Substitutions in a minibinder against a Legionella coiled-coil protein

The target is a coiled-coil protein from Legionella, or possibly one domain of it.

Target sequence: MSQLRELEQCMSSLDSMVVKSRIDCSNMQQLKLFLAELGFLQKAYEAEDFIEDHIKNIRDQIPEVIAEFEEADPKELEAIFNEFLSCIEEIEKERSPSPRRPG

Starting binder sequence: SRIKKFLIDMIDYVIYLAESLSEDKREKYREIIEEAEEIKEYVLSLENISYEEMREIMSSLFSLLDRIREILQ

The predicted pose of the binder on its target:
């Protein structure tokens, strides 16, 4: 049961970050606290981790996901997933200033 | 399952993108978020995800990304 308390503490830390990225509203603050206890801020916490390395995490899963479709064309699935990630990268670039040049 | 987790991660990222872009154009992104959540519930309802279902889901996600890009322009 201490896992639930640790989760609540993590959600409190993430709550301030979620509030900063959203509309500042006292009624919404109460809704966010309720959703946090139902796991919504846990999902936002996982999304923070996901945000920092999200494309890499998805890309790393591609080979294992393709392997589960033994009867599928693996090159077609690989192309579909890589195109999806490429679209995401384009969207991220359009909303961010020029990032550091990769090495 | 691994396939479900993979799809949920992609859908959650689409939701994150729409939410992170939303302040000025909240209503347009809200429709995209609602559709992404519907796709997510569909994925969660499936026991085994067939190749055809995977392609359908990806086509829907591409459509959402295209709409995000159009709004961003």
């Amino acid at each position: 049961m201490s896992q639930l308390r640790e989760l609540e503490q993590c959600m409190s830390s993430l709550d301030s970050m979620v509030v900063k990225s959203r509309i500042d509203c006292s009624n919404m603050q109460q809704l966010k606290l309720f959703l946090a206890e139902l796991g919504f801020l846990q999902k936002a916490y996982e999304a923070e981790d996901f945000i920092e390395d999200h494309i890499k995490n998805i890309r790393d899963q591609i080979p294992e996901v393709i392997a589960e479709f033994e009867e599928a064309d693996p090159k077609e699935l690989e192309a579909i997933f890589n195109e999806f990630l490429s679209c995401i990268e384009e969207i991220e670039k359009e909303r961010s200033p020029s990032p550091r040049r990769p090495g | 399952s691994r396939i479900k987790k993979f799809l949920i991660d992609m859908i959650d990222y689409v939701i994150y993108l729409a939410e992170s872009l939303s302040e000025d154009k909240r209503e347009k992104y809200r429709e995209i978020i609602e559709e992404a959540e519907e796709i997510k519930e569909y994925v969660l309802s499936l026991e085994n995800i067939s190749y055809e279902e995977m392609r359908e889901i990806m086509s829907s996600l591409f459509s959402l990304l295209d709409r995000i890009r159009e709004i961003l322009q």

All the structures and binding effects described here are computed predictions, and none has been measured.

What does R69K do to the starting design? R69, in the binder's third helix, forms a salt bridge with the target's E90 and rests against its I91. Predicted affinity holds steady, so the starting design remains the running best. Lysine keeps both interactions, which suggests that either long, positively charged side chain can serve here.

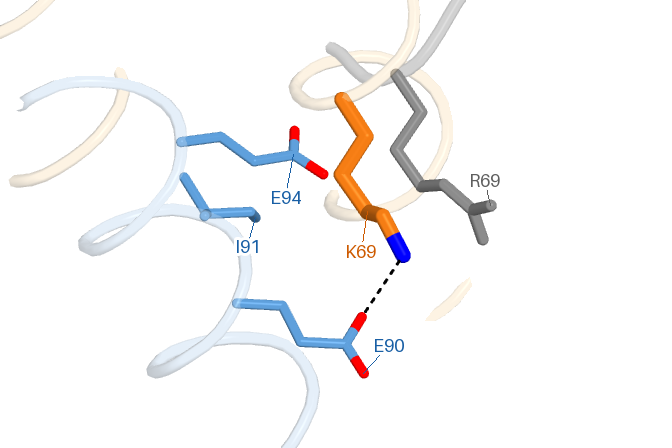
R69K beside the target's E90, I91 and E94, with the old side chain in gray, the new one in orange and target residues in blue. These views use one predicted model apiece and draw its polar contacts as dashes; the text counts only contacts that most of the models share.

How does I49E fare? I49 lies in a binder loop and only grazes the target's F69. The variant ranks about level with the running best and is set aside. Glutamate is just as peripheral, probably leaving its charge in water. Elsewhere, the binder's D9 gains hydrogen bonds to the target's H54 and N57, with no evident benefit.

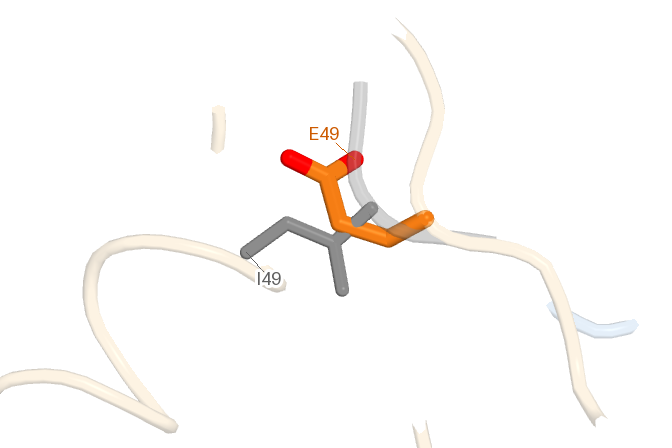
I49E, with no target residue near enough to be drawn.

What happens with M58Q/L65I? Both positions are in the binder's third helix, where M58 lies against the target's I80, F81 and F84, and L65 against its F84, I88 and I91. Predicted affinity falls sharply, and the pair is dropped. The variant cannot be placed on the target with confidence, so there are no new contacts to interpret. Glutamine brings a polar amide to a greasy surface, and isoleucine branches near the backbone and suits a helix less well than leucine. Either could be responsible.

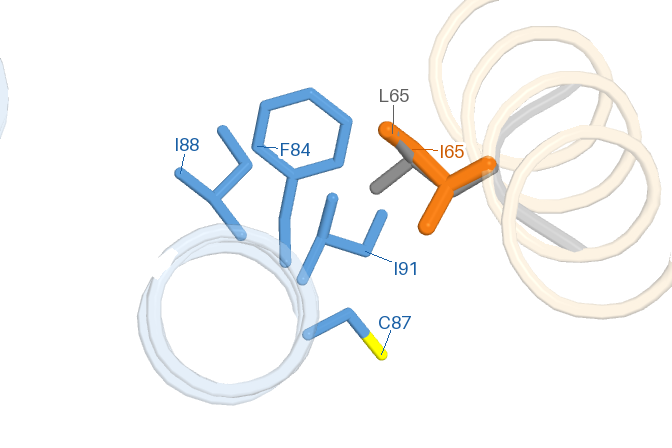
L65I, with the variant laid onto the earlier design's pose, near the target's F84, C87, I88 and I91.

Where does L17H leave the design? L17, in the binder's first helix, touches the target's I88, I91 and E92. The variant is expected to be a weaker binder and is not kept. Histidine hydrogen bonds to the target's E92 but loses I91, the pose shifts, and the binder's Y13 gives up its own hydrogen bond to E92. A polar ring seems a poor replacement for leucine beside these isoleucines.

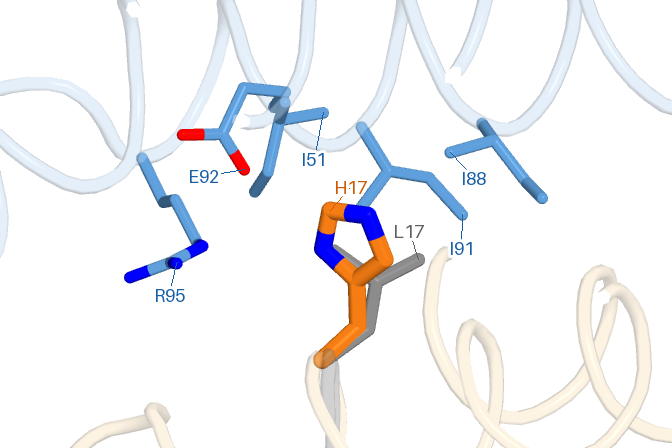
L17H, with the old binder laid onto the new pose, near the target's I88, I91 and E92.

What comes of R2N/F6L, near the start of the first helix? The binder's R2 forms salt bridges with the target's E64 and E68, while F6 sits among the target's I58, Q61, I62, V65 and F81. Predicted affinity rises, and this becomes the running best. N2 trades the salt bridges for hydrogen bonds to the target's E68 and contact with V65. L6 keeps the phenylalanine's partners except I62 and adds a backbone hydrogen bond with Q61, and the binder's I3 and K5 also gain contacts. Smaller side chains may let this end of the helix settle closer, though neither substitution can be credited alone.

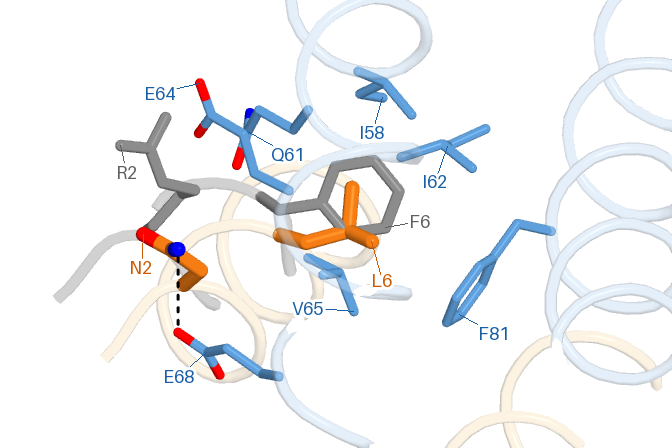
R2N/F6L among the target's I58, Q61, E64, V65, E68 and F81.

How does the new running best respond to M10V? M10 reaches from the binder's first helix to the target's I58, F81 and F84. The variant ranks lower, so methionine stays. Valine touches the same residues, but it is shorter and probably fills the space between them less completely.

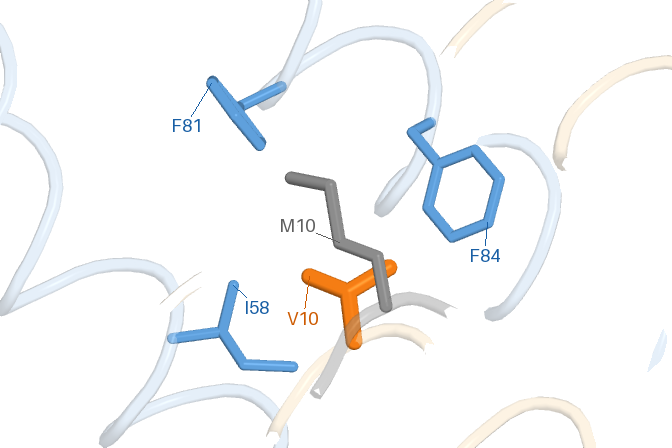
M10V next to the target's I58, F81 and F84.

What is the effect of D9G/R55Y? In the binder's first helix, D9 hydrogen bonds to the target's N57 and Q61 and has a backbone hydrogen bond with H54. In the third, R55 forms a salt bridge with the target's E76 and touches I80. The pair is expected to reduce affinity and is discarded. Glycine retains only the backbone bond, and tyrosine only the contact with I80. Either loss of polar pairing could matter, as could glycine's tendency to loosen a helix.

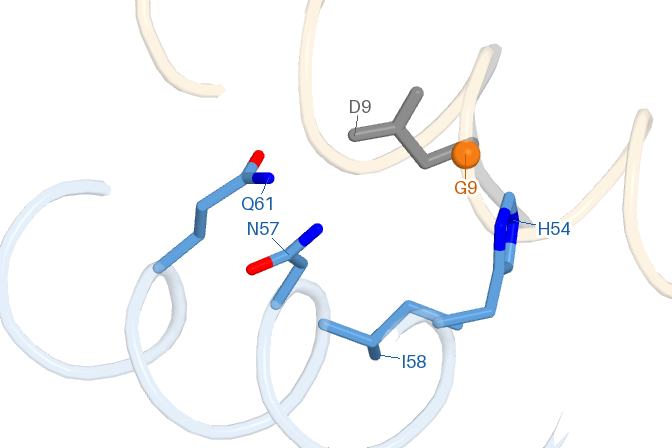
D9G near the target's H54, N57, I58 and Q61.

Does E23Q matter? E23 is in a binder loop and has no lasting contact with the target. Predicted affinity is essentially unchanged, and the running best stands. Glutamine finds no steady partner either, so the charge here appears to count for little.

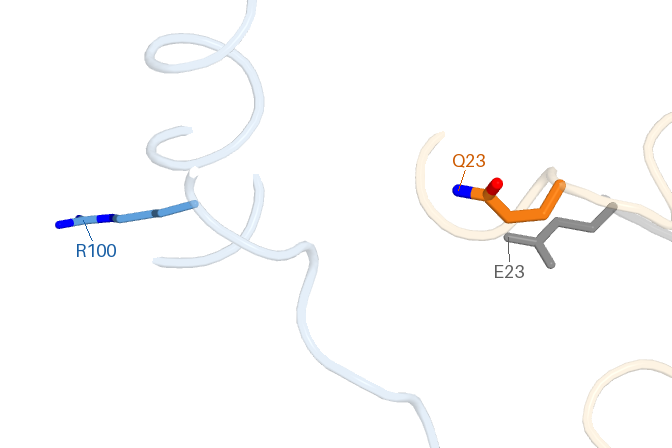
E23Q with the target's R100.

How does R69K behave now that N2 and L6 are in place? The binder's R69 still pairs with the target's E90 and touches I91. The variant ranks about the same, and arginine is retained. Lysine preserves both interactions and also reaches the target's C87, again suggesting that the two basic residues are interchangeable here.

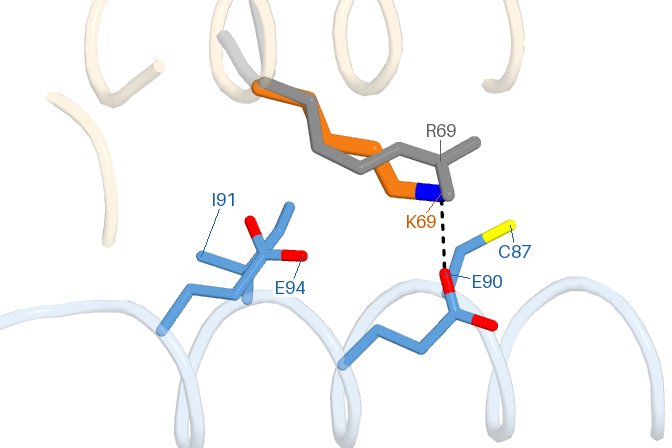
R69K near the target's C87, E90, I91 and E94.

What about M58R? The binder's M58 covers the patch formed by the target's I80, F81 and F84. This variant is expected to be a much weaker binder and is rejected. Arginine keeps I80 and forms a salt bridge with the target's E83, but it leaves both phenylalanines. An exposed charge pair probably cannot make up for that lost hydrophobic burial.

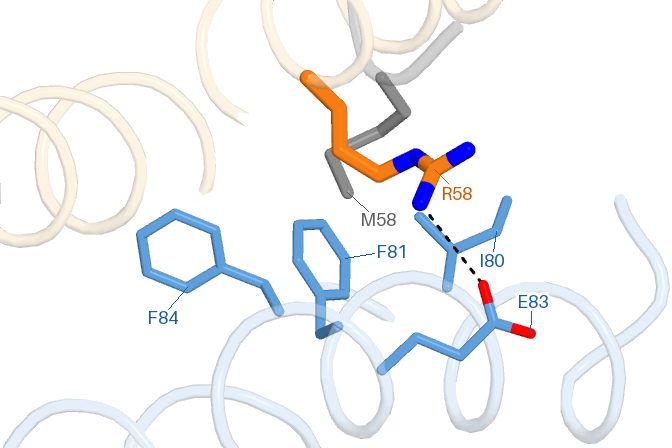
M58R beside the target's I80, F81, E83 and F84.

What follows from Y13W/M58F? Y13, in the binder's first helix, touches the target's H54 and I88 and hydrogen bonds to E92, while M58 lies on the target's I80, F81 and F84. The variant ranks far lower, leaving the running best as it is. Tryptophan adds contact with the target's I58 but loses the bond to E92. F58 no longer meets the target's F84, and the binder's M54 comes away from F81. The larger, rigid rings may disturb the fit, but this trial cannot divide the blame between them.

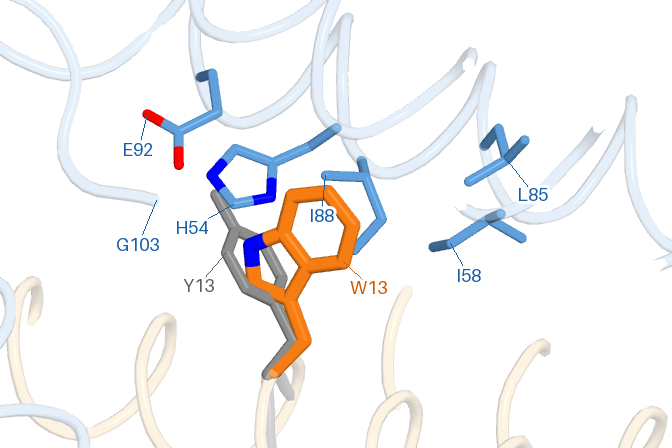
Y13W, with the old binder laid onto the new pose, near the target's H54, I58, I88 and E92.

And what does Y13L do? It replaces the same binder tyrosine, with its ring against the target's H54 and I88 and its hydroxyl bonded to E92. The substitution is expected to enhance affinity, and it joins R2N/F6L in the running best. Leucine cannot hydrogen bond to E92, but it keeps H54 and I88 and adds the target's I51 and I58. The site appears to value a compact hydrophobic side chain among its isoleucines more than it values that bond.

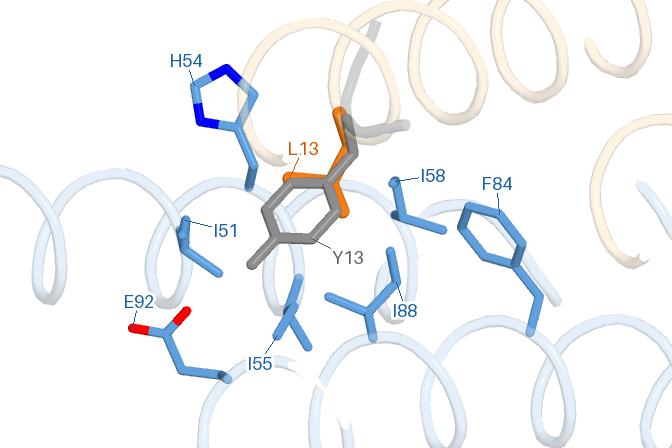
L13, from Y13L, among the target's I51, H54, I58, I88 and E92.

How does M58F do on its own? In the new running best, the binder's M58 still spans the target's I80, F81 and F84. Predicted affinity falls, and methionine is kept. Once again phenylalanine misses the target's F84, and the binder's M54 loses F81. Being hydrophobic is apparently not enough here, and a flexible chain may follow this surface better than a flat ring. This substitution probably contributed to the Y13W/M58F result too.

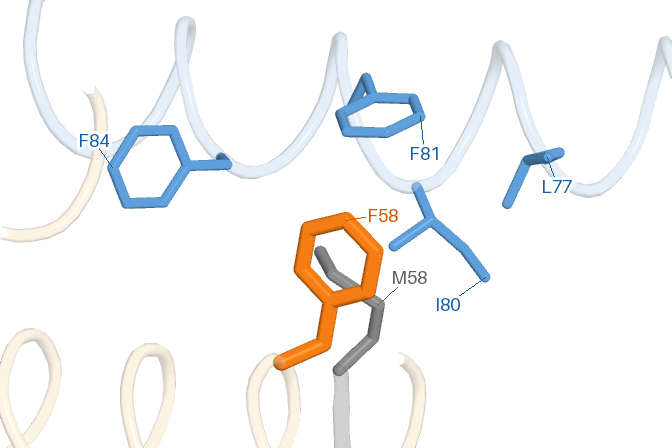
M58F near the target's L77, I80, F81 and F84.

What does M10F bring? The binder's M10 sits against the target's I58, F81 and F84. The variant ranks alongside the running best and does not replace it. Phenylalanine keeps those contacts and extends to the target's L85, while the binder's L6 loses I58 and Q61. There seems to be room for a ring, with gains in one place perhaps offset by losses in another.

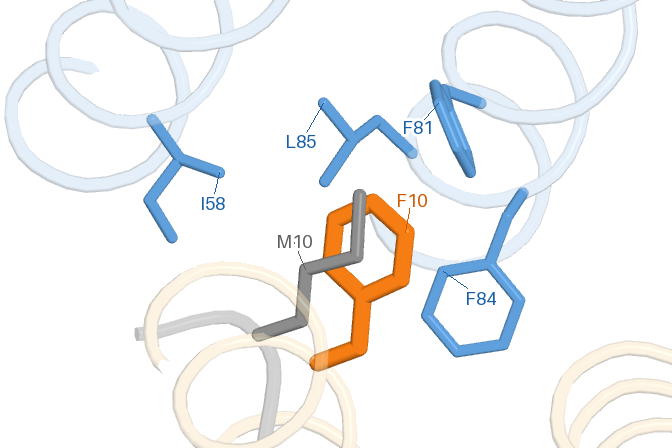
M10F among the target's I58, F81, F84 and L85.

How does M10N compare? It replaces the same binder methionine between the target's I58, F81 and F84. The variant is expected to be a weaker binder, and M10 remains. Asparagine loses F81 and puts a polar amide in nonpolar surroundings. Taken with valine and phenylalanine, this suggests that the position needs both reach and hydrophobicity.

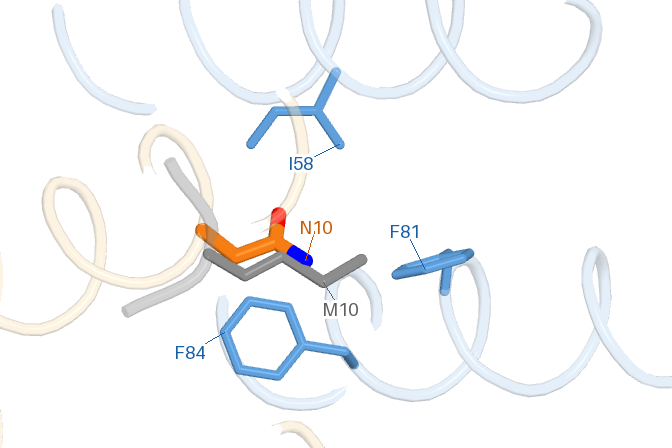
M10N beside the target's I58, F81 and F84.

What changes with S50L/F62L? S50, in a binder loop, only brushes the target's F69, while F62 in the third helix rests on the target's E83, F84 and C87. There is no clear change in predicted affinity, and the pair is not carried forward. L50 stays at the fringe. L62 keeps E83 and F84, and the binder's L65 picks up the contact with C87, which may explain why the ring is little missed.

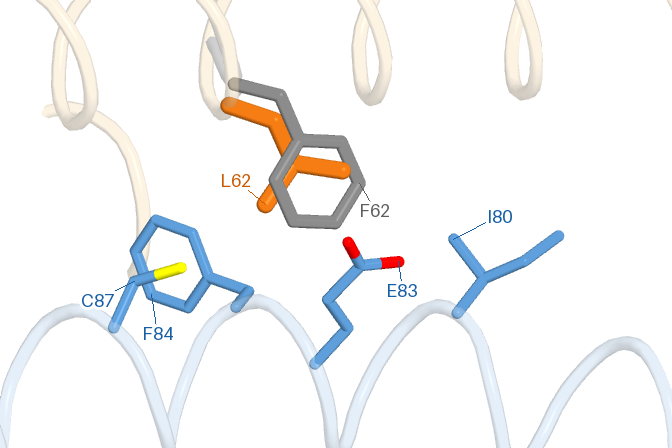
F62L near the target's I80, E83, F84 and C87.

What is the result of L17W/L65H? In the running best, the binder's L17 touches the target's I91, and L65 touches its F84, I88 and I91. Predicted affinity falls, so both leucines stay. Tryptophan keeps I91 and reaches the target's I51 and R95, whereas histidine loses all of L65's partners and meets only C87. Uncovering that hydrophobic patch is a plausible cause, although the bulk of tryptophan may also contribute.

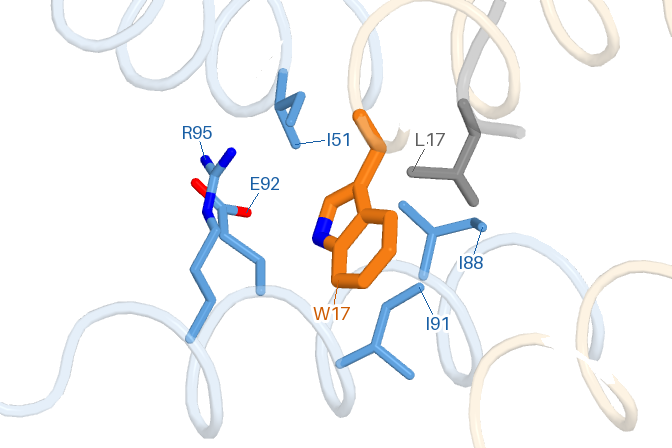
L17W near the target's I51, I88, I91, E92 and R95.

Does I49L make a difference? The binder's I49 remains in its loop, in only glancing contact with the target's F69. The variant ranks about the same, and the running best is unchanged. Leucine is as marginal as isoleucine and glutamate, consistent with a position that contributes little to the interface.

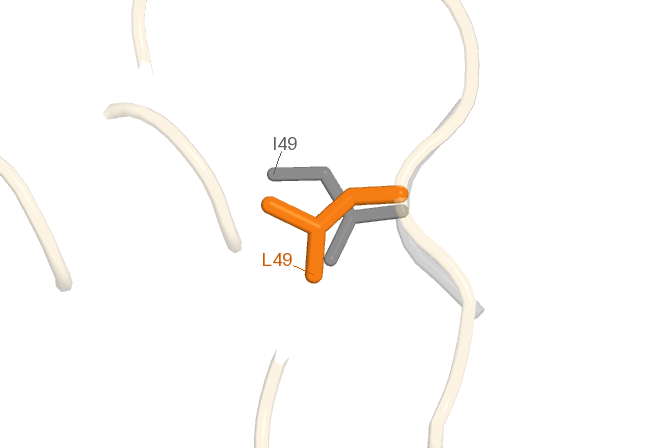
I49L, with no target residue close enough to be shown.

The best design overall carries R2N/F6L/Y13L. It ranks far higher than the starting design, and its interface is predicted with confidence.

Final binder sequence: SNIKKLLIDMIDLVIYLAESLSEDKREKYREIIEEAEEIKEYVLSLENISYEEMREIMSSLFSLLDRIREILQ

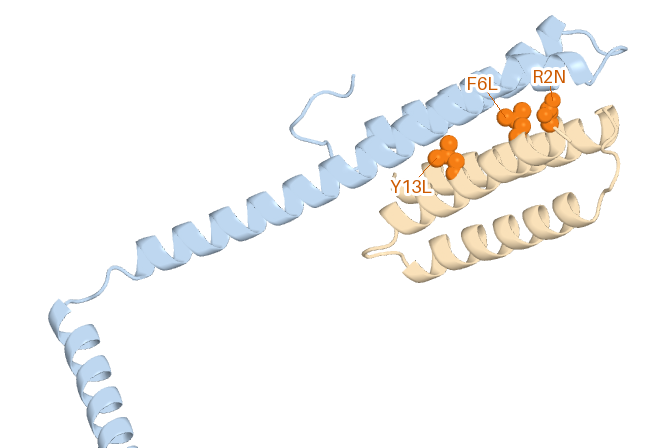
The whole final complex, with the target in pale blue, the binder in pale orange and the side chains that differ from the start as orange spheres.

The predictions favor a binder whose first and third helices cover the target's hydrophobic surface, especially I58, F81, F84, I88 and I91. Binder position 58 looks the most demanding: methionine does best, phenylalanine ranks lower and arginine far lower. Position 10 favors a large nonpolar side chain, methionine or phenylalanine, over valine or asparagine. Leucine is preferred to tyrosine at 13 and to histidine at 17. Leucine is also the best-supported choice at 65, though its replacements were only tried in pairs.

Around that core, the predictions favor N2 together with L6 near the target's Q61, V65 and E68. They support keeping the binder's D9 and R55, which were only changed together, and accept arginine or lysine at 69 opposite the target's E90. Binder loop positions 23, 49 and 50 appear tolerant, and 62 seems to accept leucine. The main things to avoid are short or polar side chains in the hydrophobic core, a rigid ring at 58, and trading buried nonpolar contact for a new hydrogen bond or salt bridge.